The target is a HEAT repeat protein from Nonomuraea.

Target sequence: MSVREIVEAALTDPDPAGPVRRRAISALRARGDSESFTLARRLCAAESAAERLLGVHIMADLSAFRLRSLPILRYLAVGDDDPGVRHAALTSAGQLDGLGRQILGH

Starting binder: MSAEERKERRKRKRRAAIERLARVLEKYGLLSEPTRDDLKALLETDEEDEERMAALIFKVIGAIPPNPPPELKRAVMRWLNAMSQRADDDAED

The two are predicted to dock like this:
Amino acid sequence: MSVREIVEAALTDPDPAGPVRRRAISALRARGDSESFTLARRLCAAESAAERLLGVHIMADLSAFRLRSLPILRYLAVGDDDPGVRHAALTSAGQLDGLGRQILGH
Amino acid sequence: MSAEERKERRKRKRRAAIERLARVLEKYGLLSEPTRDDLKALLETDEEDEERMAALIFKVIGAIPPNPPPELKRAVMRWLNAMSQRADDDAED
């Protein structure tokens, strides 16, 4: 199943915490490849808050790409229009940056 | 398109995004001398130096207020997308 097909299936579930989305995110984590990161990055810039939220959640699970995803997540945490996206971005950045206090200070 | 041409295209995208971001930051009174220096350093940093790239990007993000005006939001997102692209990424973004 292609990365695009996995993401399309995830977006059919209106529940951002629903089982279809969780399975899709888990499958992309298992792939852990640059194609999955590229699609997550594009989703984070999408016009729909639902798409941005999915992108944030995928990035949270692609820890190999943390140096590229953390700047996007940290910006979305303060600058996104949608409060749900802001909250998810803050949480996801915290997950990826277990050493964030050491890198950024306090 | 060759690998060298794709890399040069990414460099041009990064330069344009950085220059636009600098202009918008200055318009809103947010472009301090340290931020200008960080943006200049980003232009000179190889995309493979991911730790230095990330560190500079984080410093620039620190100059952006919460809930920025729409023009600044657009400039920041274009910039972050350009900075995150690599050779293993889809170069046609």
């Amino acid at each position: 199943m292609s990365v695009r097909e996995i993401v399309e299936a995830a977006l059919t579930d209106p529940d951002p915490a629903g089982p279809v989305r969780r399975r899709a995110i888990s499958a992309l984590r298992a792939r852990g490849d640059s194609e999955s990161f590229t699609l997550a990055r594009r989703l984070c810039a999408a016009e729909s808050a639902a798409e941005r939220l999915l992108g944030v959640h995928i990035m949270a699970d692609l820890s190999a790409f943390r140096l590229r995803s953390l700047p996007i997540l940290r910006y979305l945490a303060v600058g996104d229009d949608d409060p749900g996206v802001r909250h998810a971005a803050l949480t996801s950045a915290g997950q990826l940056d277990g050493l964030g206090r050491q890198i950024l200070g306090h | 398109m060759s690998a060298e041409e794709r890399k040069e295209r990414r460099k041009r995208k990064r330069r344009a995004a950085i220059e636009r971001l600098a202009r918008v930051l200055e318009k809103y009174g947010l472009l301090s001398e340290p931020t200008r220096d960080d943006l200049k350093a980003l232009l000179e940093t190889d995309e493979e130096d991911e730790e230095r790239m990330a560190a500079l990007i984080f410093k620039v993000i620190g100059a952006i207020p919460p809930n920025p005006p729409p023009e600044l939001k657009r400039a920041v997102m274009r910039w972050l997308n350009a900075m995150s692209q690599r050779a293993d990424d889809d170069a046609e973004d």

All structures and binding effects here are computed, not measured.

## P68→W/L80→W

Binder P68, in a loop, rests on target Y75 and G79, while L80 in helix 4 meets target I72 and Y75. The P68→W/L80→W variant is predicted to bind far worse than the start, which remains the current lead. No reliable complex emerges. Tryptophan may be too bulky at one or both sites.

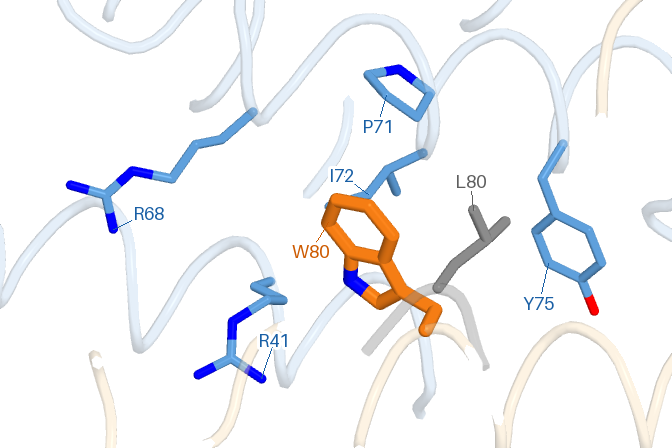
L80→W, with the old side chain gray, the new one orange, and target residues including P71, I72 and Y75 blue. In every panel, a dashed line is a polar contact in that particular model; the text follows the consensus of the predictions, so the two can differ.

## E50→Q

E50, in binder helix 3, only grazes target L67 and R68. With E50→Q, the binder is expected to hold the target far less tightly, and its placement becomes uncertain. The starting design may rely on negative charge here, though such faint contacts hardly explain the loss.

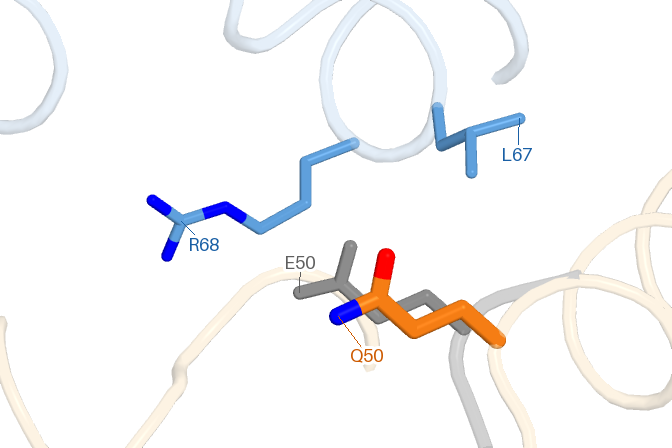
E50→Q beside target L67 and R68.

## L80→V

This edit shortens the helix 4 side chain lying against target I72 and Y75. For predicted binding, L80→V makes little difference. Valine keeps the I72 contact, and binder K73 now meets Y75, so a smaller hydrophobic residue seems sufficient.

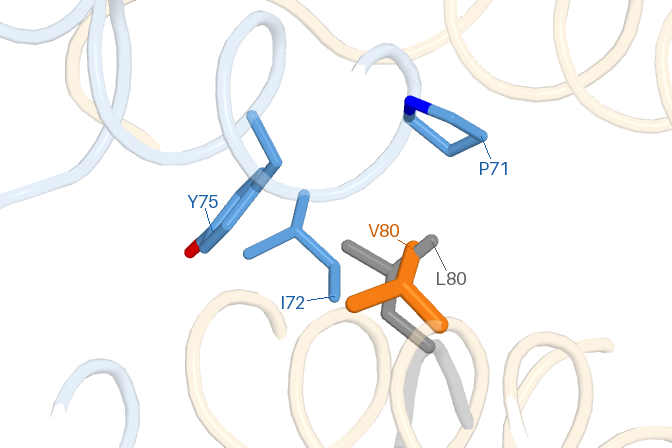
L80→V near target P71, I72 and Y75.

## F58→S

Binder F58 spreads from helix 3 across target L70, P71, R74 and L104. The F58→S variant roughly matches the current lead in modelled binding. Serine hydrogen-bonds to R74, which may offset the lost packing.

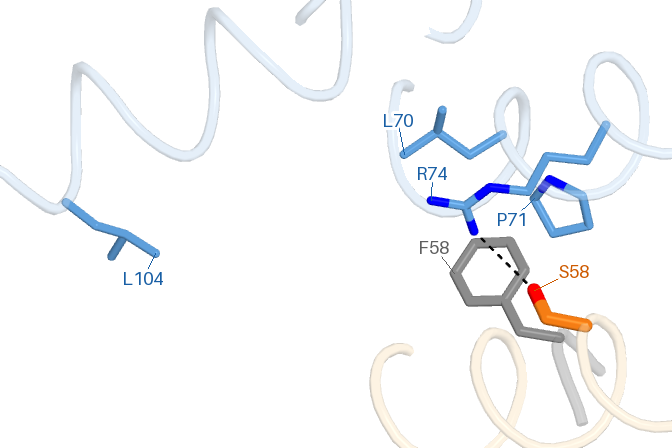
F58→S among target L70, P71, R74 and L104.

## N81→W/D90→Y

Binder N81, in helix 4, touches and hydrogen-bonds to target R41, while D90 in the tail has no steady partner. With N81→W/D90→Y, the binder is predicted to bind about as tightly. W81 leans on R41, and Y90 meets target E35 and makes a backbone hydrogen bond with target S34. Binder D88 and D89 lose contacts, perhaps cancelling those gains.

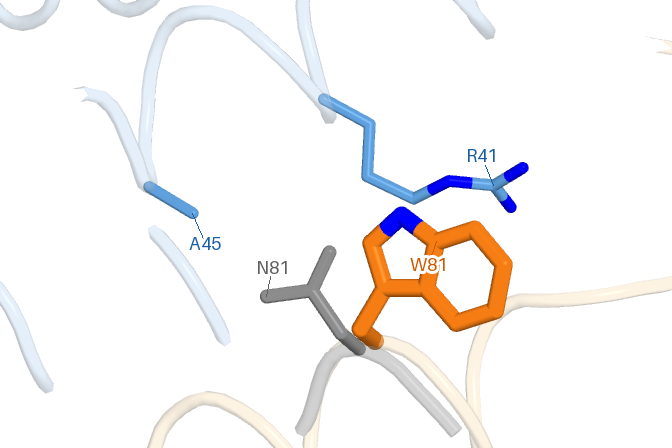
N81→W beside target R41 and A45.

## E50→R

This edit reverses the charge of binder E50, at the fringe of target L67 and R68. For computed binding, E50→R is very harmful, leaving no dependable bound arrangement. Repulsion from R68 is a plausible cause.

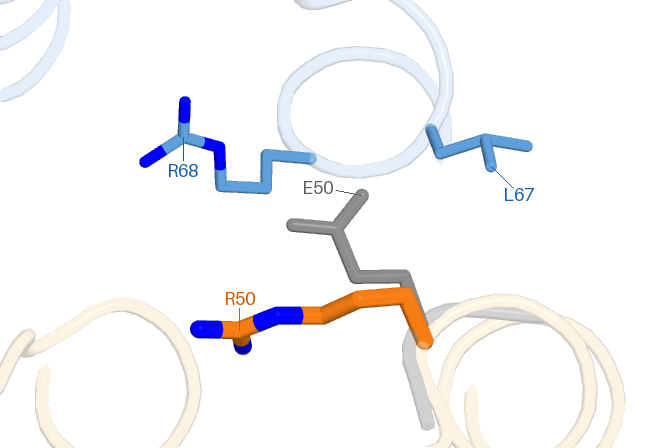
E50→R near target L67 and R68.

## I57→L

Binder I57, in helix 3, sits against target P71. The I57→L variant far outperforms the current lead in predicted binding and takes its place. Leucine still meets P71, binder I61 now reaches target Y75, and binder S84 loses its hydrogen bond to target R41. Moving the side chain's branch outward may seat the helix better, though the contacts change little for so large a gain.

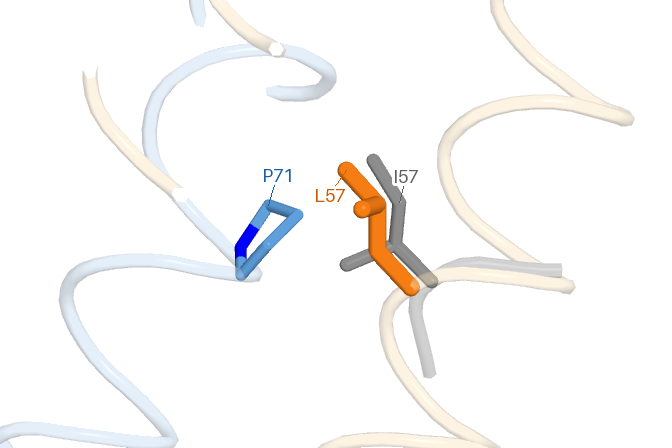
I57→L against target P71.

## V76→T/N81→M

In binder helix 4, V76 touches target Y75 and N81 hydrogen-bonds to target R41. With V76→T/N81→M, the binder is expected to bind more tightly, and both edits join I57→L in the current lead.

T76 stays on Y75. M81 makes a backbone hydrogen bond with target R41 and lies across R41, A45 and I72, while binder M77 picks up target L76. Methionine's flexible, nonpolar chain probably suits this patch, but neither edit is tested alone.

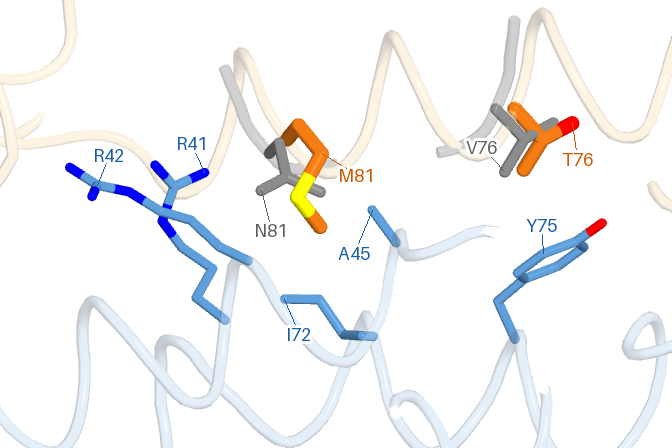
V76→T/N81→M with target R41, A45, I72 and Y75.

## D89→T

In the binder's tail, D89 touches target T38 and forms salt bridges with target R41 and R42. For modelled binding, D89→T is inconsequential. Threonine nestles against target F37, T38 and R41, so packing may substitute for charge pairing.

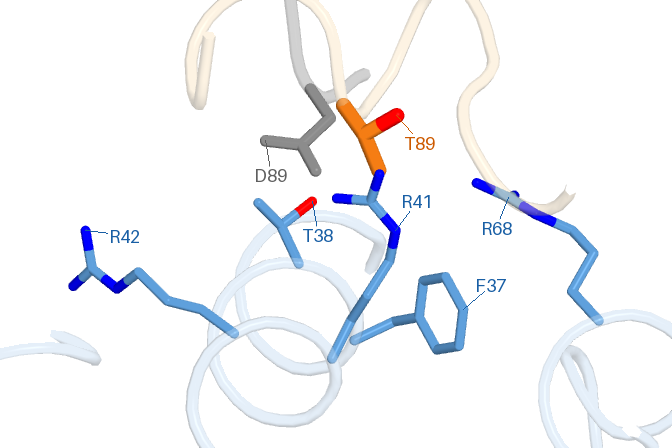
D89→T among target F37, T38, R41 and R42.

## I64→E/Q85→S

Both binder positions lie in loops: I64 rests on target Y75, and Q85 skims target R41 and R68. The I64→E/Q85→S variant falls far short of the current lead in predicted binding. E64 still touches Y75 and adds a hydrogen bond to it, while S85 hardly reaches R68. The cost of partly burying a charge seems the likelier cause, though the edits are not separated.

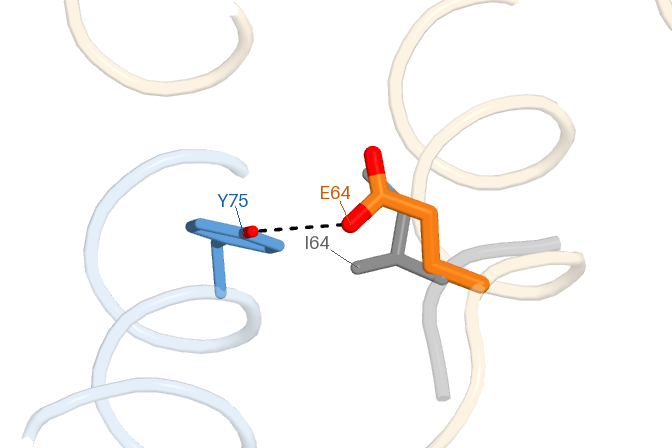
I64→E beside target Y75.

## D88→Y/E92→Q

In the binder's tail, D88 touches target S34 and pairs with target R68, while E92 pairs with target R42. With D88→Y/E92→Q, computed binding is about as tight. Y88 lies on target S34 and E35, and Q92 hydrogen-bonds to R42. The lost salt bridges may be worth little, as is common near solvent.

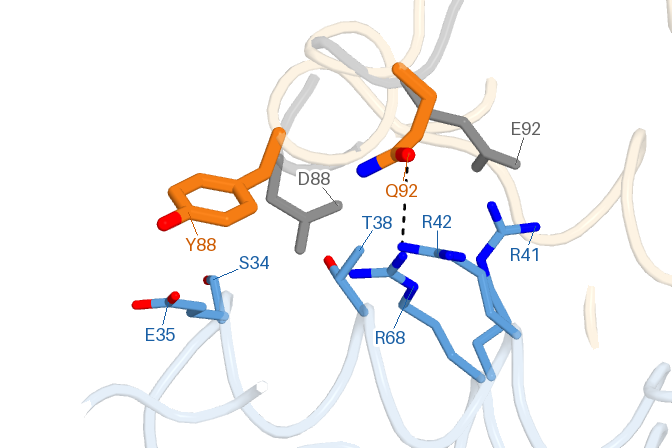
D88→Y/E92→Q with target S34, E35, R42 and R68.

## F58→L/M81→Q

Binder F58 covers target L70, P71 and R74, and M81 spans target R41, A45 and I72. For predicted binding, F58→L/M81→Q is roughly neutral. L58 retains P71 and R74. Q81 loses I72 but keeps its other neighbors and hydrogen-bonds to R41, which may compensate.

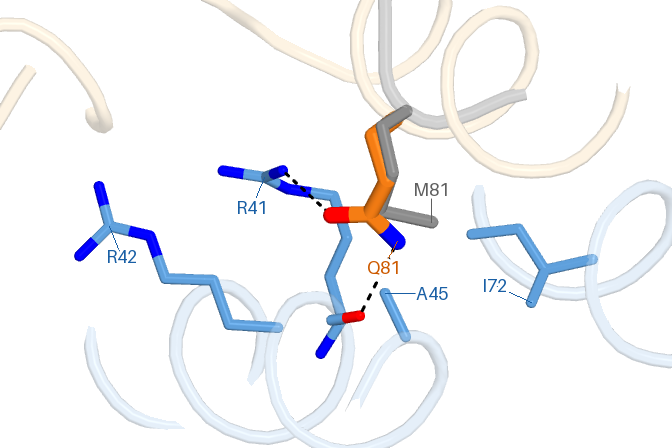
M81→Q near target R41, A45 and I72.

## E51→L

Binder E51, in helix 3, just brushes target L67. The E51→L variant parallels the current lead in modelled binding. Leucine hardly reaches L67 either, suggesting that this position is peripheral.

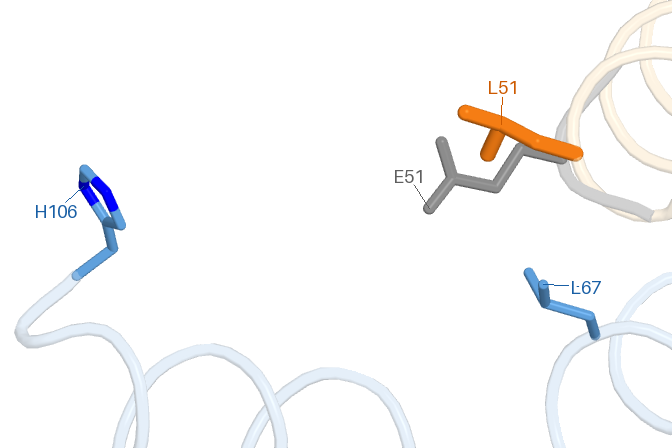
E51→L with target L67 and H106.

## A54→F/Q85→D

Binder A54, in helix 3, lightly touches target L67 and P71, and Q85 grazes target R41 and R68. With A54→F/Q85→D, the binder is predicted to bind less tightly. F54 presses on target L67, L70 and P71, and D85 forms a salt bridge with R41, but binder E50 and K73 lose packing. The added ring may shift the binder, although either edit could be responsible.

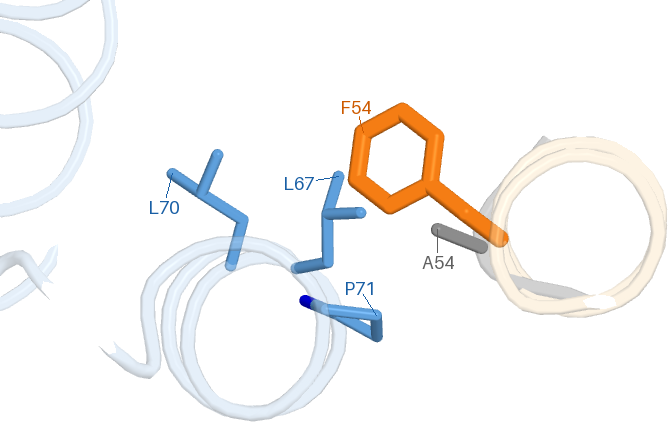
A54→F beside target L67, L70 and P71.

## E50→Q/E51→Y

In the current lead, binder E50 rests on target L67, which E51 only brushes. For computed binding, E50→Q/E51→Y changes little. Y51 takes over the L67 contact as Q50 eases away. E50→Q alone is predicted to be very damaging in the starting design, so the tyrosine or the edits carried forward may cushion it.

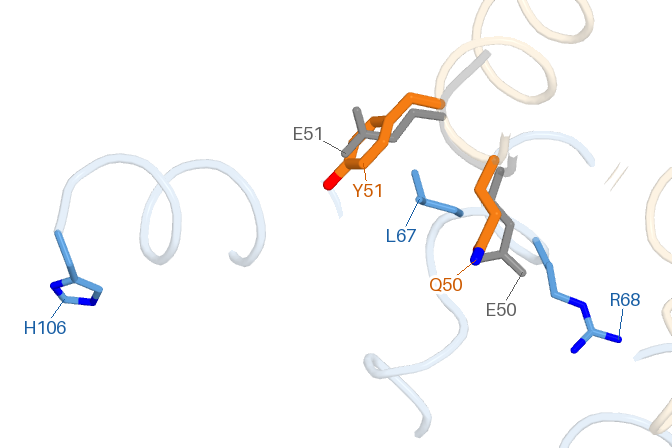
E50→Q/E51→Y near target L67, R68 and H106.

## F58→A/M81→R

Binder F58 lies over target L70, P71 and R74, and M81 over target R41, A45 and I72. The F58→A/M81→R variant underperforms the current lead in predicted binding. A58 scarcely reaches R74, and R81 brings positive charge close to target R41 and R42. Since position 58 tolerates serine in the starting design, repulsion seems the likelier problem, though lost packing may contribute.

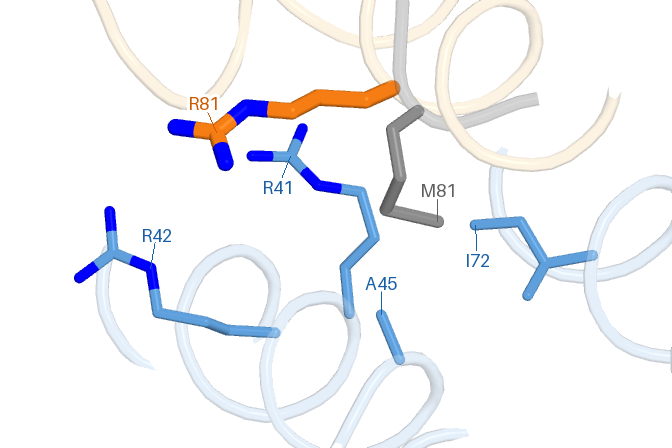
M81→R among target R41, R42, A45 and I72.

## D89→N/E92→K

In the binder's tail, D89 forms salt bridges with target R41 and R42, and E92 also pairs with R42. With D89→N/E92→K, the binder is expected to hold on about as tightly. Both new residues touch target T38 and the salt bridges vanish, again suggesting that these tail charges are dispensable.

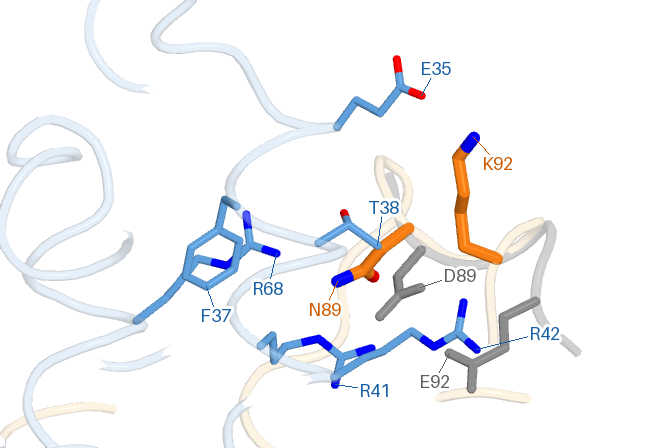
D89→N/E92→K with target T38, R41 and R42.

## What the predictions favor

The best design carries I57→L/V76→T/N81→M and is predicted to bind far better than the start.

Final binder: MSAEERKERRKRKRRAAIERLARVLEKYGLLSEPTRDDLKALLETDEEDEERMAALLFKVIGAIPPNPPPELKRATMRWLMAMSQRADDDAED

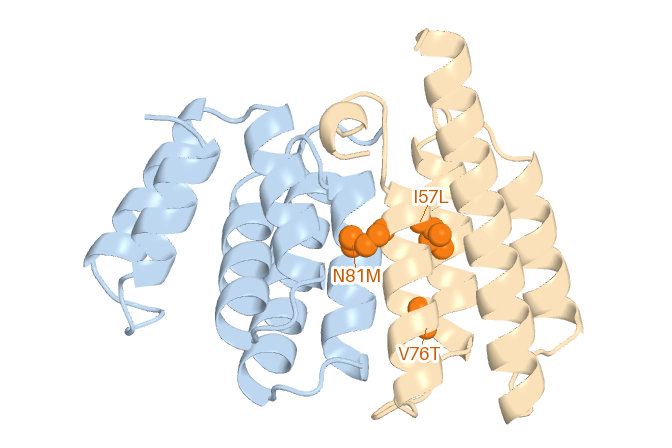
The final complex, with the target pale blue, the binder pale orange, and side chains that differ from the start as orange spheres.

The predictions favor a mostly hydrophobic binder face against target P71, I72 and Y75, built from binder L57, I61, I64, M77 and L80. The clearest preference is leucine over isoleucine at 57. At 81, they favor a flexible, uncharged side chain lying along target R41 and A45: methionine improves predicted binding together with T76, and glutamine holds level together with L58.

There is room for variation at binder position 58, which accepts serine or leucine, at 80, which accepts valine, and in the tail at 88, 89, 90 and 92.

The predictions argue against arginine at binder position 50, where glutamate is the safest choice. Paired edits also cast suspicion on arginine at 81, glutamate at 64, and large aromatic rings at 54, 68 or 80. Overall, this target seems to reward well-fitted nonpolar packing more than added bulk or extra salt bridges.